Stepwise mutation of a nanobody against the phage tail tube protein GTA-gp10

The target was GTA-gp10, a phage tail tube protein from Rhodobacterales, and the sequence used may represent one domain of it. The site considered here comprised two helical stretches and their adjoining loops, with a mixture of hydrophobic, polar and acidic side chains.

Target sequence: MNSKRGGVTLLVDGTNYDVRVTTNAMVRYQDHSGESFLDGIAALQTSQSDVRRMRNLFWAGVSHIEDMTPEKAGDLMDEVGFAVALEKVSEAAALAFPQPSDGDAVGNGRAAKAAKPKKPTT

The binder was a 125-residue nanobody (VHH), initially without a reliably placed binding pose.

Starting sequence: DVQLVESGGGSVQAGGSLRLSCAASGKTFSIYAMGWFRQAPGKEREGVAAGSFKTGRTYYADSVKGRFTVSLDNAENTVYLQMNSLKPEDTALYYCAASGLAIFNWANERFYKYWGQGTQVTVSS

In silico complex, binder last:
Amino acid sequence: MNSKRGGVTLLVDGTNYDVRVTTNAMVRYQDHSGESFLDGIAALQTSQSDVRRMRNLFWAGVSHIEDMTPEKAGDLMDEVGFAVALEKVSEAAALAFPQPSDGDAVGNGRAAKAAKPKKPTT
Amino acid sequence: DVQLVESGGGSVQAGGSLRLSCAASGKTFSIYAMGWFRQAPGKEREGVAAGSFKTGRTYYADSVKGRFTVSLDNAENTVYLQMNSLKPEDTALYYCAASGLAIFNWANERFYKYWGQGTQVTVSS
């Protein structure tokens, strides 16, 4: 049984917001951004910054809240900072996609477009 | 940006022990998790062990469970890998990796933004 906690709490200026990565959050993200939610999360791991992606990912996580627009989500991000907002959305995502067990670390049998780290250019 | 520096690699006879360490410095975002990957000659790079600074959870590949222990020092943004009962099959280039965000699959390279240069571990019979 998958027991979801309902999400993670983000405190903004005395108000608690529920950050939750539901199926509909991921669909809303893809409809708005043109890329899948998981690809967006992974891209944050490898890119320096992309403010549009960052806002869209965070917005998706709060989009279940009535009257929450991407612009309002951006205002929340301004209050708490990008690092805090992205940490919350990534924590909420982790609840939606539980970590594999220790035994799942074997490389073969994975859908593997694991890229090696890029060589830096000077 | 974050720079990762591994140390502790070397040569050891089978049954021996080594301790790897990796310190993160110069960070732009908080480090959420750190882990170890390895690549043996002719093989794909694979996840070895990882830990989350936020949850305290640790993860291990089946091939190293019970022999290797990952530990985290949050104050120093450092991950350690204690490798006991080493086997020739553990011979590989070991990489430290770090993520600023929660990871969906601790062994999936695409979710780690920062990587070290690698440190060689050689286990002779």
């Amino acid at each position: 049984m998958n027991s979801k906690r309902g999400g993670v709490t983000l405190l903004v200026d005395g108000t608690n917001y529920d950050v939750r990565v539901t199926t509909n959050a991921m669909v809303r993200y893809q409809d708005h951004s043109g890329e899948s939610f998981l690809d967006g999360i992974a891209a944050l791991q490898t890119s320096q910054s992309d403010v549009r992606r960052m806002r869209n990912l965070f917005w998706a996580g709060v989009s279940h809240i009535e009257d929450m627009t991407p612009e309002k989500a951006g205002d929340l991000m301004d209050e708490v900072g990008f690092a805090v907002a992205l940490e919350k959305v990534s924590e909420a995502a982790a609840l939606a996609f539980p970590q594999p067990s220790d035994g799942d670390a074997v490389g073969n049998g994975r859908a593997a477009k694991a890229a090696k780290p890029k060589k830096p250019t000077t | 940006d974050v720079q990762l520096v591994e140390s502790g690699g070397g040569s050891v006879q089978a049954g021996g022990s080594l301790r790897l360490s990796c310190a993160a410095s110069g960070k732009t975002f908080s480090i959420y998790a750190m882990g170890w990957f390895r690549q043996a000659p002719g093989k794909e790079r694979e996840g070895v062990a990882a830990g989350s600074f936020k949850t305290g959870r640790t993860y291990y590949a089946d091939s190293v469970k019970g022999r290797f222990t990952v530990s985290l020092d949050n104050a120093e943004n450092t991950v350690y890998l204690q490798m006991n009962s080493l086997k020739p099959e553990d011979t590989a280039l070991y990489y430290c990796a770090a993520s600023g965000l929660a990871i969906f699959n601790w062994a999936n390279e695409r979710f780690y933004k920062y990587w070290g240069q690698g440190t060689q571990v050689t286990v002779s019979s």

All structures were computed, and every effect came from comparing predicted interfaces, not from experiment. Each step mutated the best design so far and was judged against it. Numbering runs sequentially along each chain and follows no antibody scheme.

Step 1 introduced K113S in the nanobody's third binding loop, CDR3, and was predicted to be neutral. It replaced a long, positively charged side chain with a small polar one. Neither version settled convincingly on the target, and the starting design was retained.

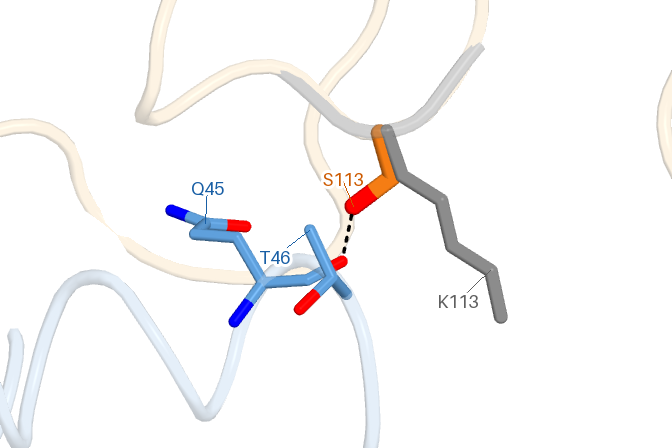
Close-up of K113S near target Gln45 and Thr46, with the old binder laid onto the new pose, the old side chain in gray, the new one in orange and target residues in blue. Here and below, any dashes link polar atoms that lie close in one sampled model; the description keeps to bonds found in a majority of the models.

In step 2, the CDR3 mutation S99G was predicted to impair binding and was dropped. Glycine may have made the loop more flexible, but there was no dependable pose in which to examine this.

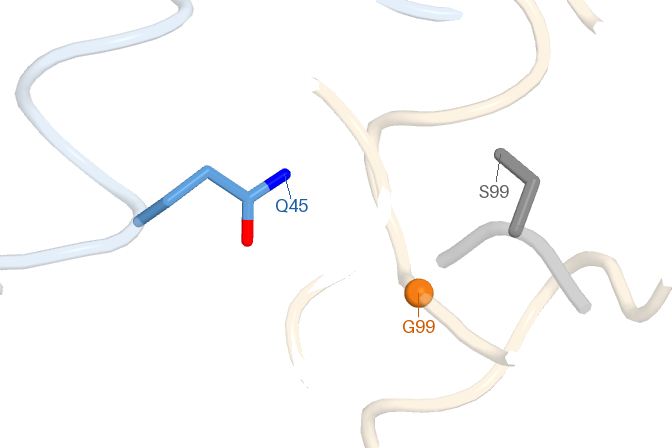
Close-up of S99G with target Gln45.

Step 3, K113Q, was predicted to be deleterious and was also discarded. Glutamine removed the charge, as serine had, while keeping more length. The pose remained uncertain, leaving the difference unexplained.

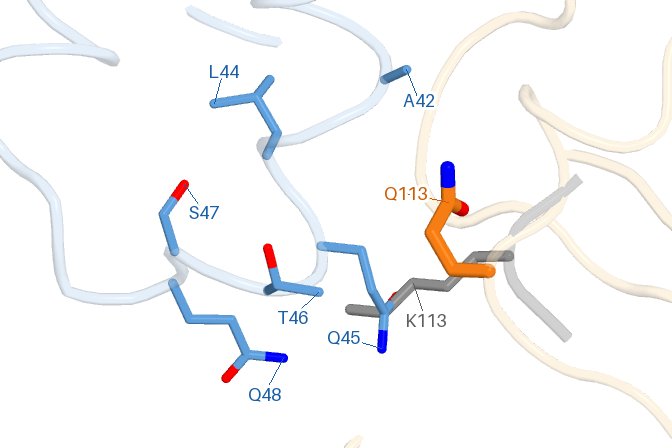
Close-up of K113Q with target Ala42 and Leu44 through Gln48.

Step 4 combined L101Q and F104Y in CDR3 and was predicted to impair binding. Both mutations added polarity at hydrophobic positions, but their effects could not be separated and no reliable interface emerged. Neither was kept.

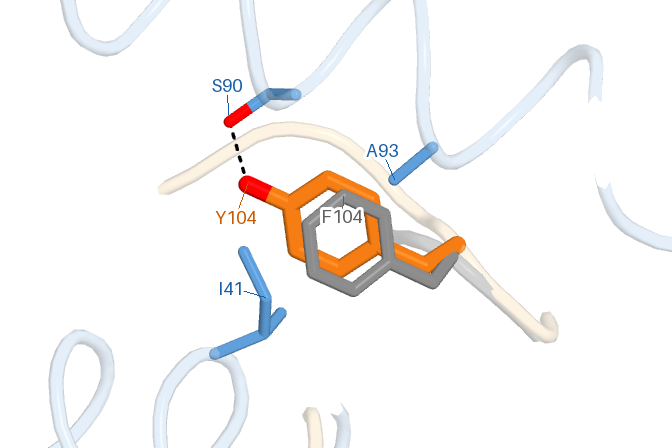
Close-up of F104Y with target Ile41, Ser90 and Ala93, the old binder laid onto the new pose.

R110W, the CDR3 mutation of step 5, was predicted to be deleterious. It exchanged a positive charge for a bulky aromatic ring, with no trustworthy contacts before or after. Arginine was retained.

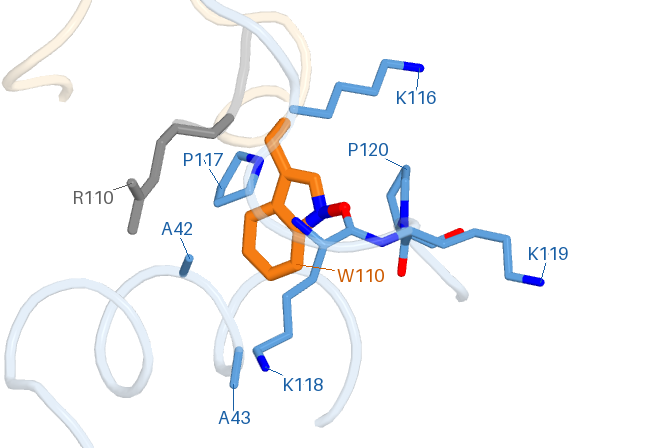
Close-up of R110W with target Ala42, Ala43 and Lys116 through Pro120.

In step 6, A102V and F104V in CDR3 were together predicted to be neutral. A defined pose nevertheless appeared. Binder Val102 lay against target Ser90 and Glu91, while binder Val104 met target Ala93 and Phe97 and hydrogen-bonded through its backbone to target Gln99. With no clear advantage, the pair was not carried forward.

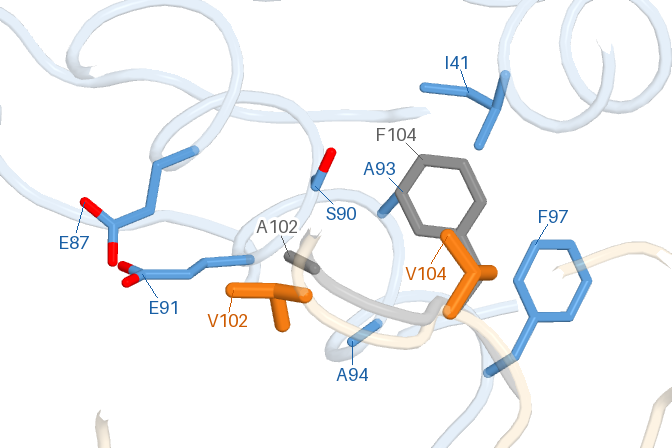
Close-up of A102V and F104V with target Ser90, Glu91, Ala93 and Phe97, the old binder laid onto the new pose.

Step 7 paired G100L with K113A, both in CDR3, and was predicted to improve binding. The nanobody now had a defined pose in which both new residues engaged target Gln45, Leu100 by a backbone hydrogen bond and Ala113 by packing. Replacing glycine may have steadied the loop, and alanine may have allowed a closer approach, but neither could be credited alone. This became the best design so far.

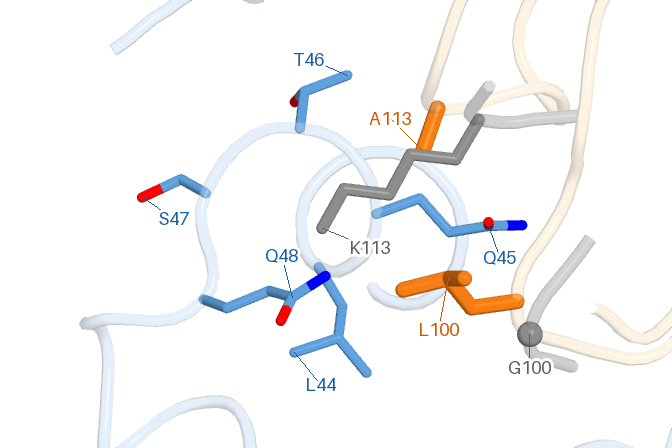
Close-up of G100L and K113A with target Leu44 through Gln48.

For step 8, I103F and F111R were introduced into CDR3 and were predicted to impair binding. Binder Ile103 had made a backbone hydrogen bond to target Gln99. Binder Phe111 had rested on target Ala42, with its backbone bonded to target Gln45. After mutation the pose was no longer reliable. Added bulk at 103 or a charge at the nonpolar contact of 111 could have been responsible, and both were rejected.

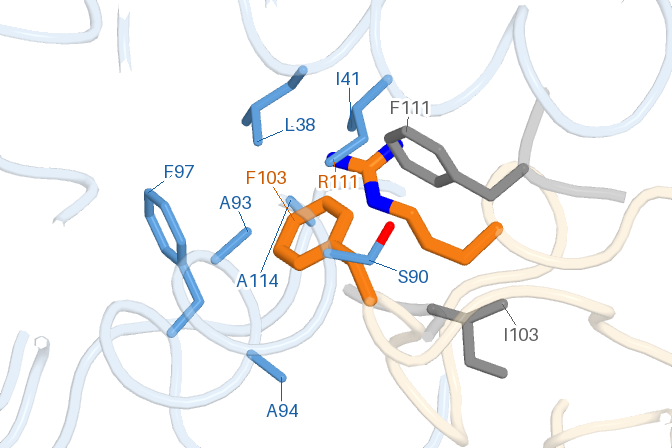
Close-up of I103F and F111R with target Leu38, Ile41, Ala93, Ala94 and Phe97.

Step 9, I103P, was predicted to be beneficial. The backbone bond from this position to target Gln99 disappeared, and proline only grazed target Ala94 and Gln99. As the pose shifted, binder Leu101 traded its packing against target Gln45 for a backbone hydrogen bond to it. Binder Ser99 lost its bond to that glutamine, and binder Phe104 left target Ile41. These contacts did not obviously explain the gain, which may have come from proline holding the loop in a suitable shape. The mutation joined the best design so far.

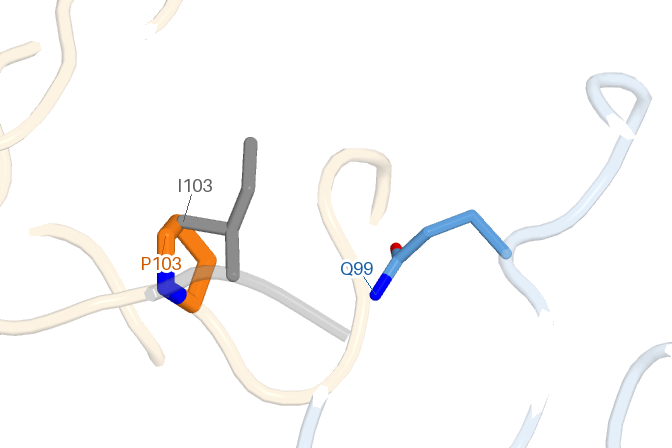
Close-up of I103P with target Gln99.

Step 10 combined R57W in CDR2 with A107V in CDR3 and was predicted to impair binding severely. Binder Arg57 and Ala107 had only brushed target Asp102 and Pro100, respectively. The tryptophan instead skimmed target Asn108 and Lys113, and the valine found no consistent partner. The larger changes lay elsewhere in the shifted pose: binder Tyr59 came off target Gln99, and binder Trp106 lost both its packing on target Pro100 and its hydrogen bond to that residue's backbone. Disruption along this target loop probably caused the decline, and the pair was discarded.

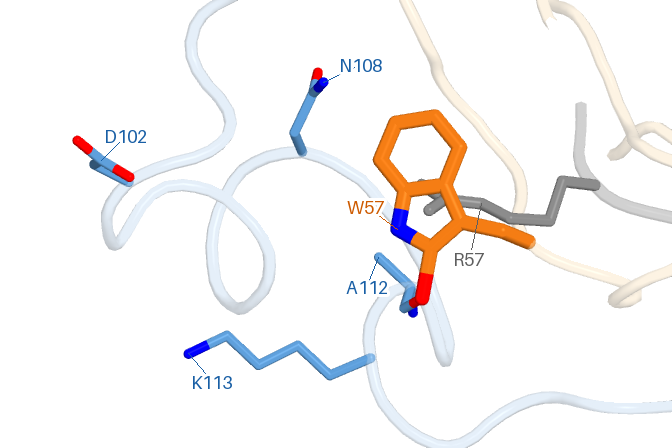
Close-up of R57W with target Asp102, Asn108, Ala112 and Lys113.

In step 11, F104P with F111L was predicted to be deleterious. Binder residue 104 kept target Leu38 and Ala93 but exchanged target Phe97 for Ile41, while residue 111 kept target Ala42 and lost Ile41. Both preserved their backbone hydrogen bonds. The pose moved, however, and binder Trp106 again lost its bond to the backbone of target Pro100, a possible source of the penalty. Neither mutation was adopted.

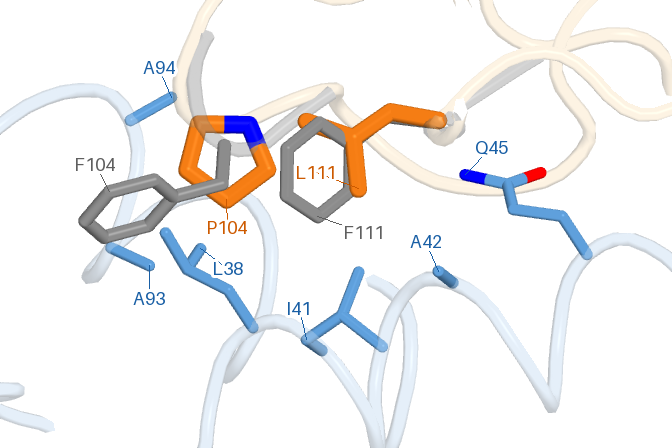
Close-up of F104P and F111L with target Leu38, Ile41, Ala42, Gln45 and Ala93, the old binder laid onto the new pose.

Step 12 made F104V alone and was predicted to improve binding greatly. Valine retained the packing on target Ala93 and Phe97 and the backbone bond to target Gln99, but gave up target Leu38. The pose adjusted, and binder Phe111 lost contact with target Ile41. The gain therefore did not come from added contacts. A compact, branched side chain may have seated better here than an aromatic ring, although this benefit had not been apparent in step 6, alongside A102V in the starting loop. This variant became the best design so far.

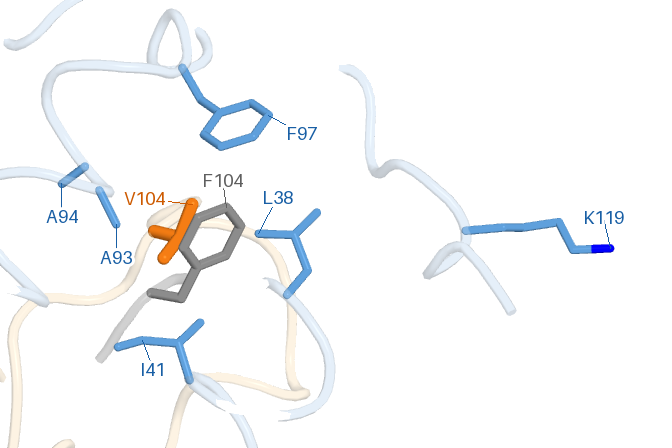
Close-up of F104V with target Leu38, Ile41, Ala93, Ala94 and Phe97.

Y112W, in CDR3, was predicted to be neutral in step 13. Both aromatic residues made only marginal contact with target Gln45, so the larger ring apparently had little to engage. Tyrosine stayed.

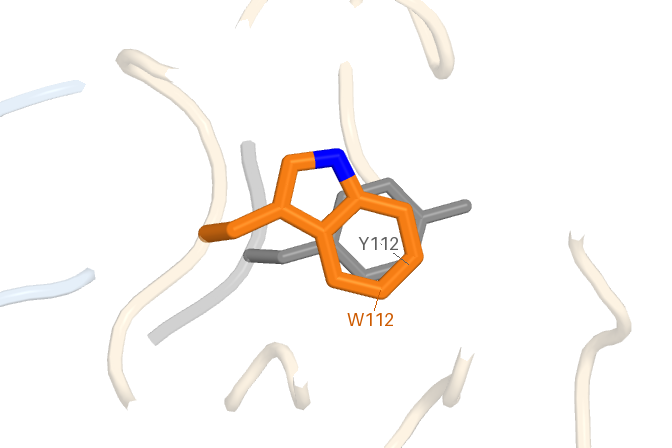
Close-up of Y112W, with no target residue close enough to be drawn.

Step 14, S99A, was predicted to leave binding essentially unchanged and was not kept. Despite a shift in pose, alanine grazed target Gln45 as serine had, suggesting that the hydroxyl was dispensable in this design.

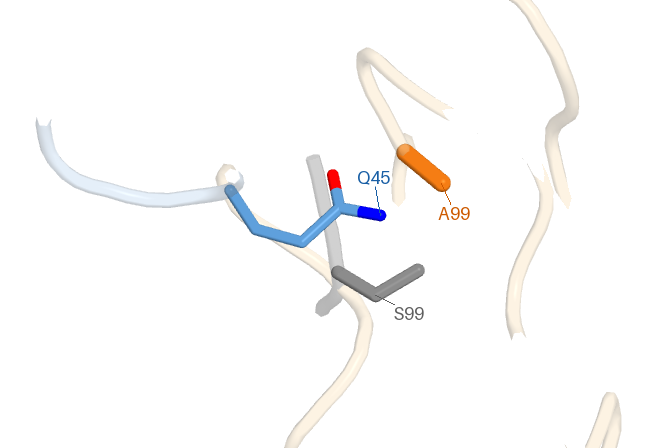
Close-up of S99A with target Gln45.

In step 15, S99Y was predicted to be strongly deleterious and was rejected. Tyrosine made fuller contact with target Gln45, but the pose changed. Binder Phe111 lost its backbone bond to that glutamine, and binder Arg110 came away from target Ala42. The ring seemed to gain its own contact by displacing more valuable ones.

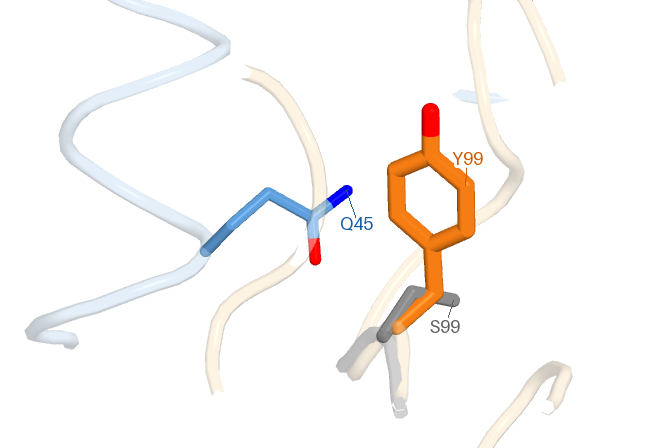
Close-up of S99Y with target Gln45, the old binder laid onto the new pose.

Step 16, L100S, was predicted to be neutral. Serine preserved the backbone bond to target Gln45 and added a side-chain hydrogen bond to it, while the altered pose brought binder Ala113 against target Thr46. The additions gave no net benefit, suggesting that this position contributed mainly through its backbone. Leucine was retained.

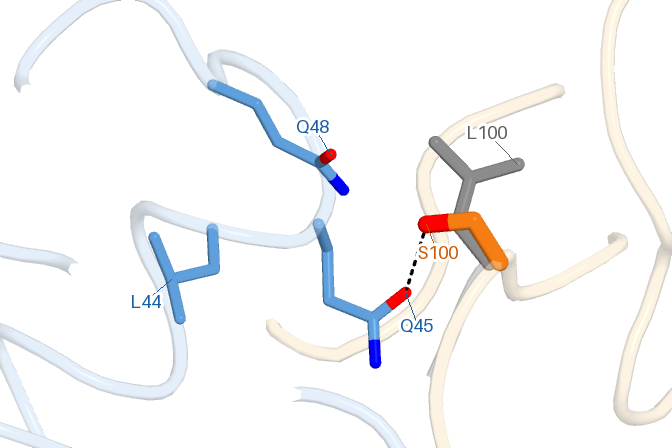
Close-up of L100S with target Leu44, Gln45 and Gln48.

Step 17 combined S99A and Y112W and was predicted to be neutral, as each had been separately. Binder Ala99 stayed at the fringe of target Gln45, and Trp112 lost even that slight contact. The best design so far was unchanged.

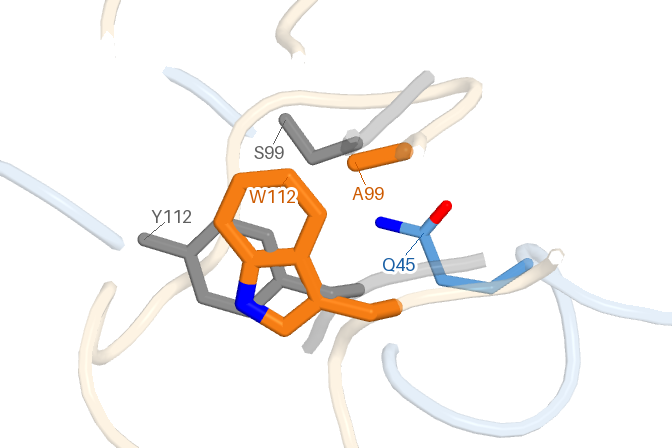
Close-up of S99A and Y112W with target Gln45.

N108R, made in CDR3 in step 18, was predicted to be neutral. Neither asparagine nor arginine contacted the target consistently, so the added charge apparently found no partner. It was not carried forward.

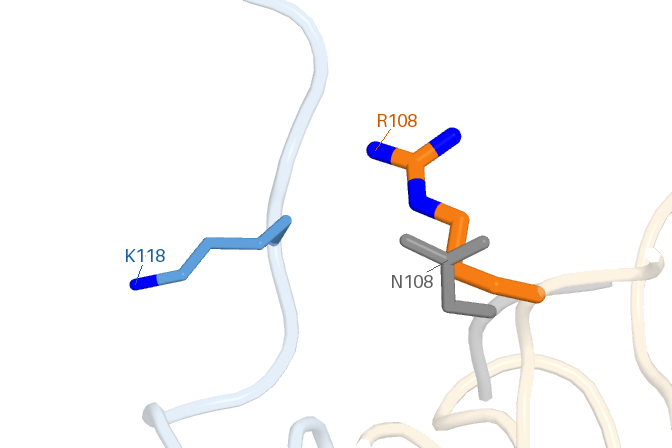
Close-up of N108R with target Lys118.

The best design overall was that of step 12, carrying G100L, I103P, F104V and K113A. It had a confidently modelled interface and was predicted to bind far better than the starting nanobody.

Final sequence: DVQLVESGGGSVQAGGSLRLSCAASGKTFSIYAMGWFRQAPGKEREGVAAGSFKTGRTYYADSVKGRFTVSLDNAENTVYLQMNSLKPEDTALYYCAASLLAPVNWANERFYAYWGQGTQVTVSS

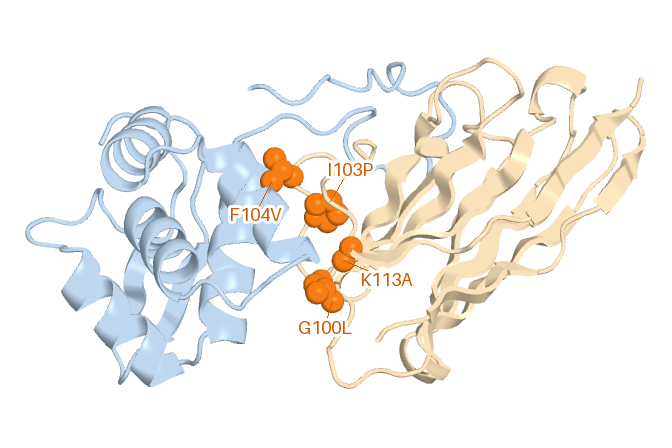
The whole final complex, with the target in pale blue, the binder in pale orange and side chains that differ from the start as orange spheres.

The predictions favored an interface carried mainly by CDR3. At one side, target Gln45 was hydrogen-bonded to the backbones of binder Leu100, Leu101 and Phe111, with the small Ala113 packed against it. At the other, target Gln99 and Pro100 were held by binder Val104, Asn105, Trp106 and Tyr59. Nonpolar side chains covered the helices, with binder Leu101 on target Leu44, Leu86 and Ser90, Ala102 on Ser90 and Glu91, and Phe111 on Ala42. Polar contacts, whose individual contributions were not established, completed the model: salt bridges from binder Lys54 and Arg110 to target Glu87 and Asp39, and hydrogen bonds from binder Tyr32 and Asp62 to target Glu91 and Ser101, respectively.

For this target, the predictions thus favored proline at binder position 103, a compact hydrophobic valine at 104 facing target Ala93 and Phe97, and serine or alanine at 99. Positions 100, 108 and 112 tolerated the alternatives tried. The changes to avoid, on the same computed evidence, were a bulky ring at 99 and, less certainly, glycine there, the tested pairs that replaced Phe111, and mutations that pulled Trp106 away from target Pro100.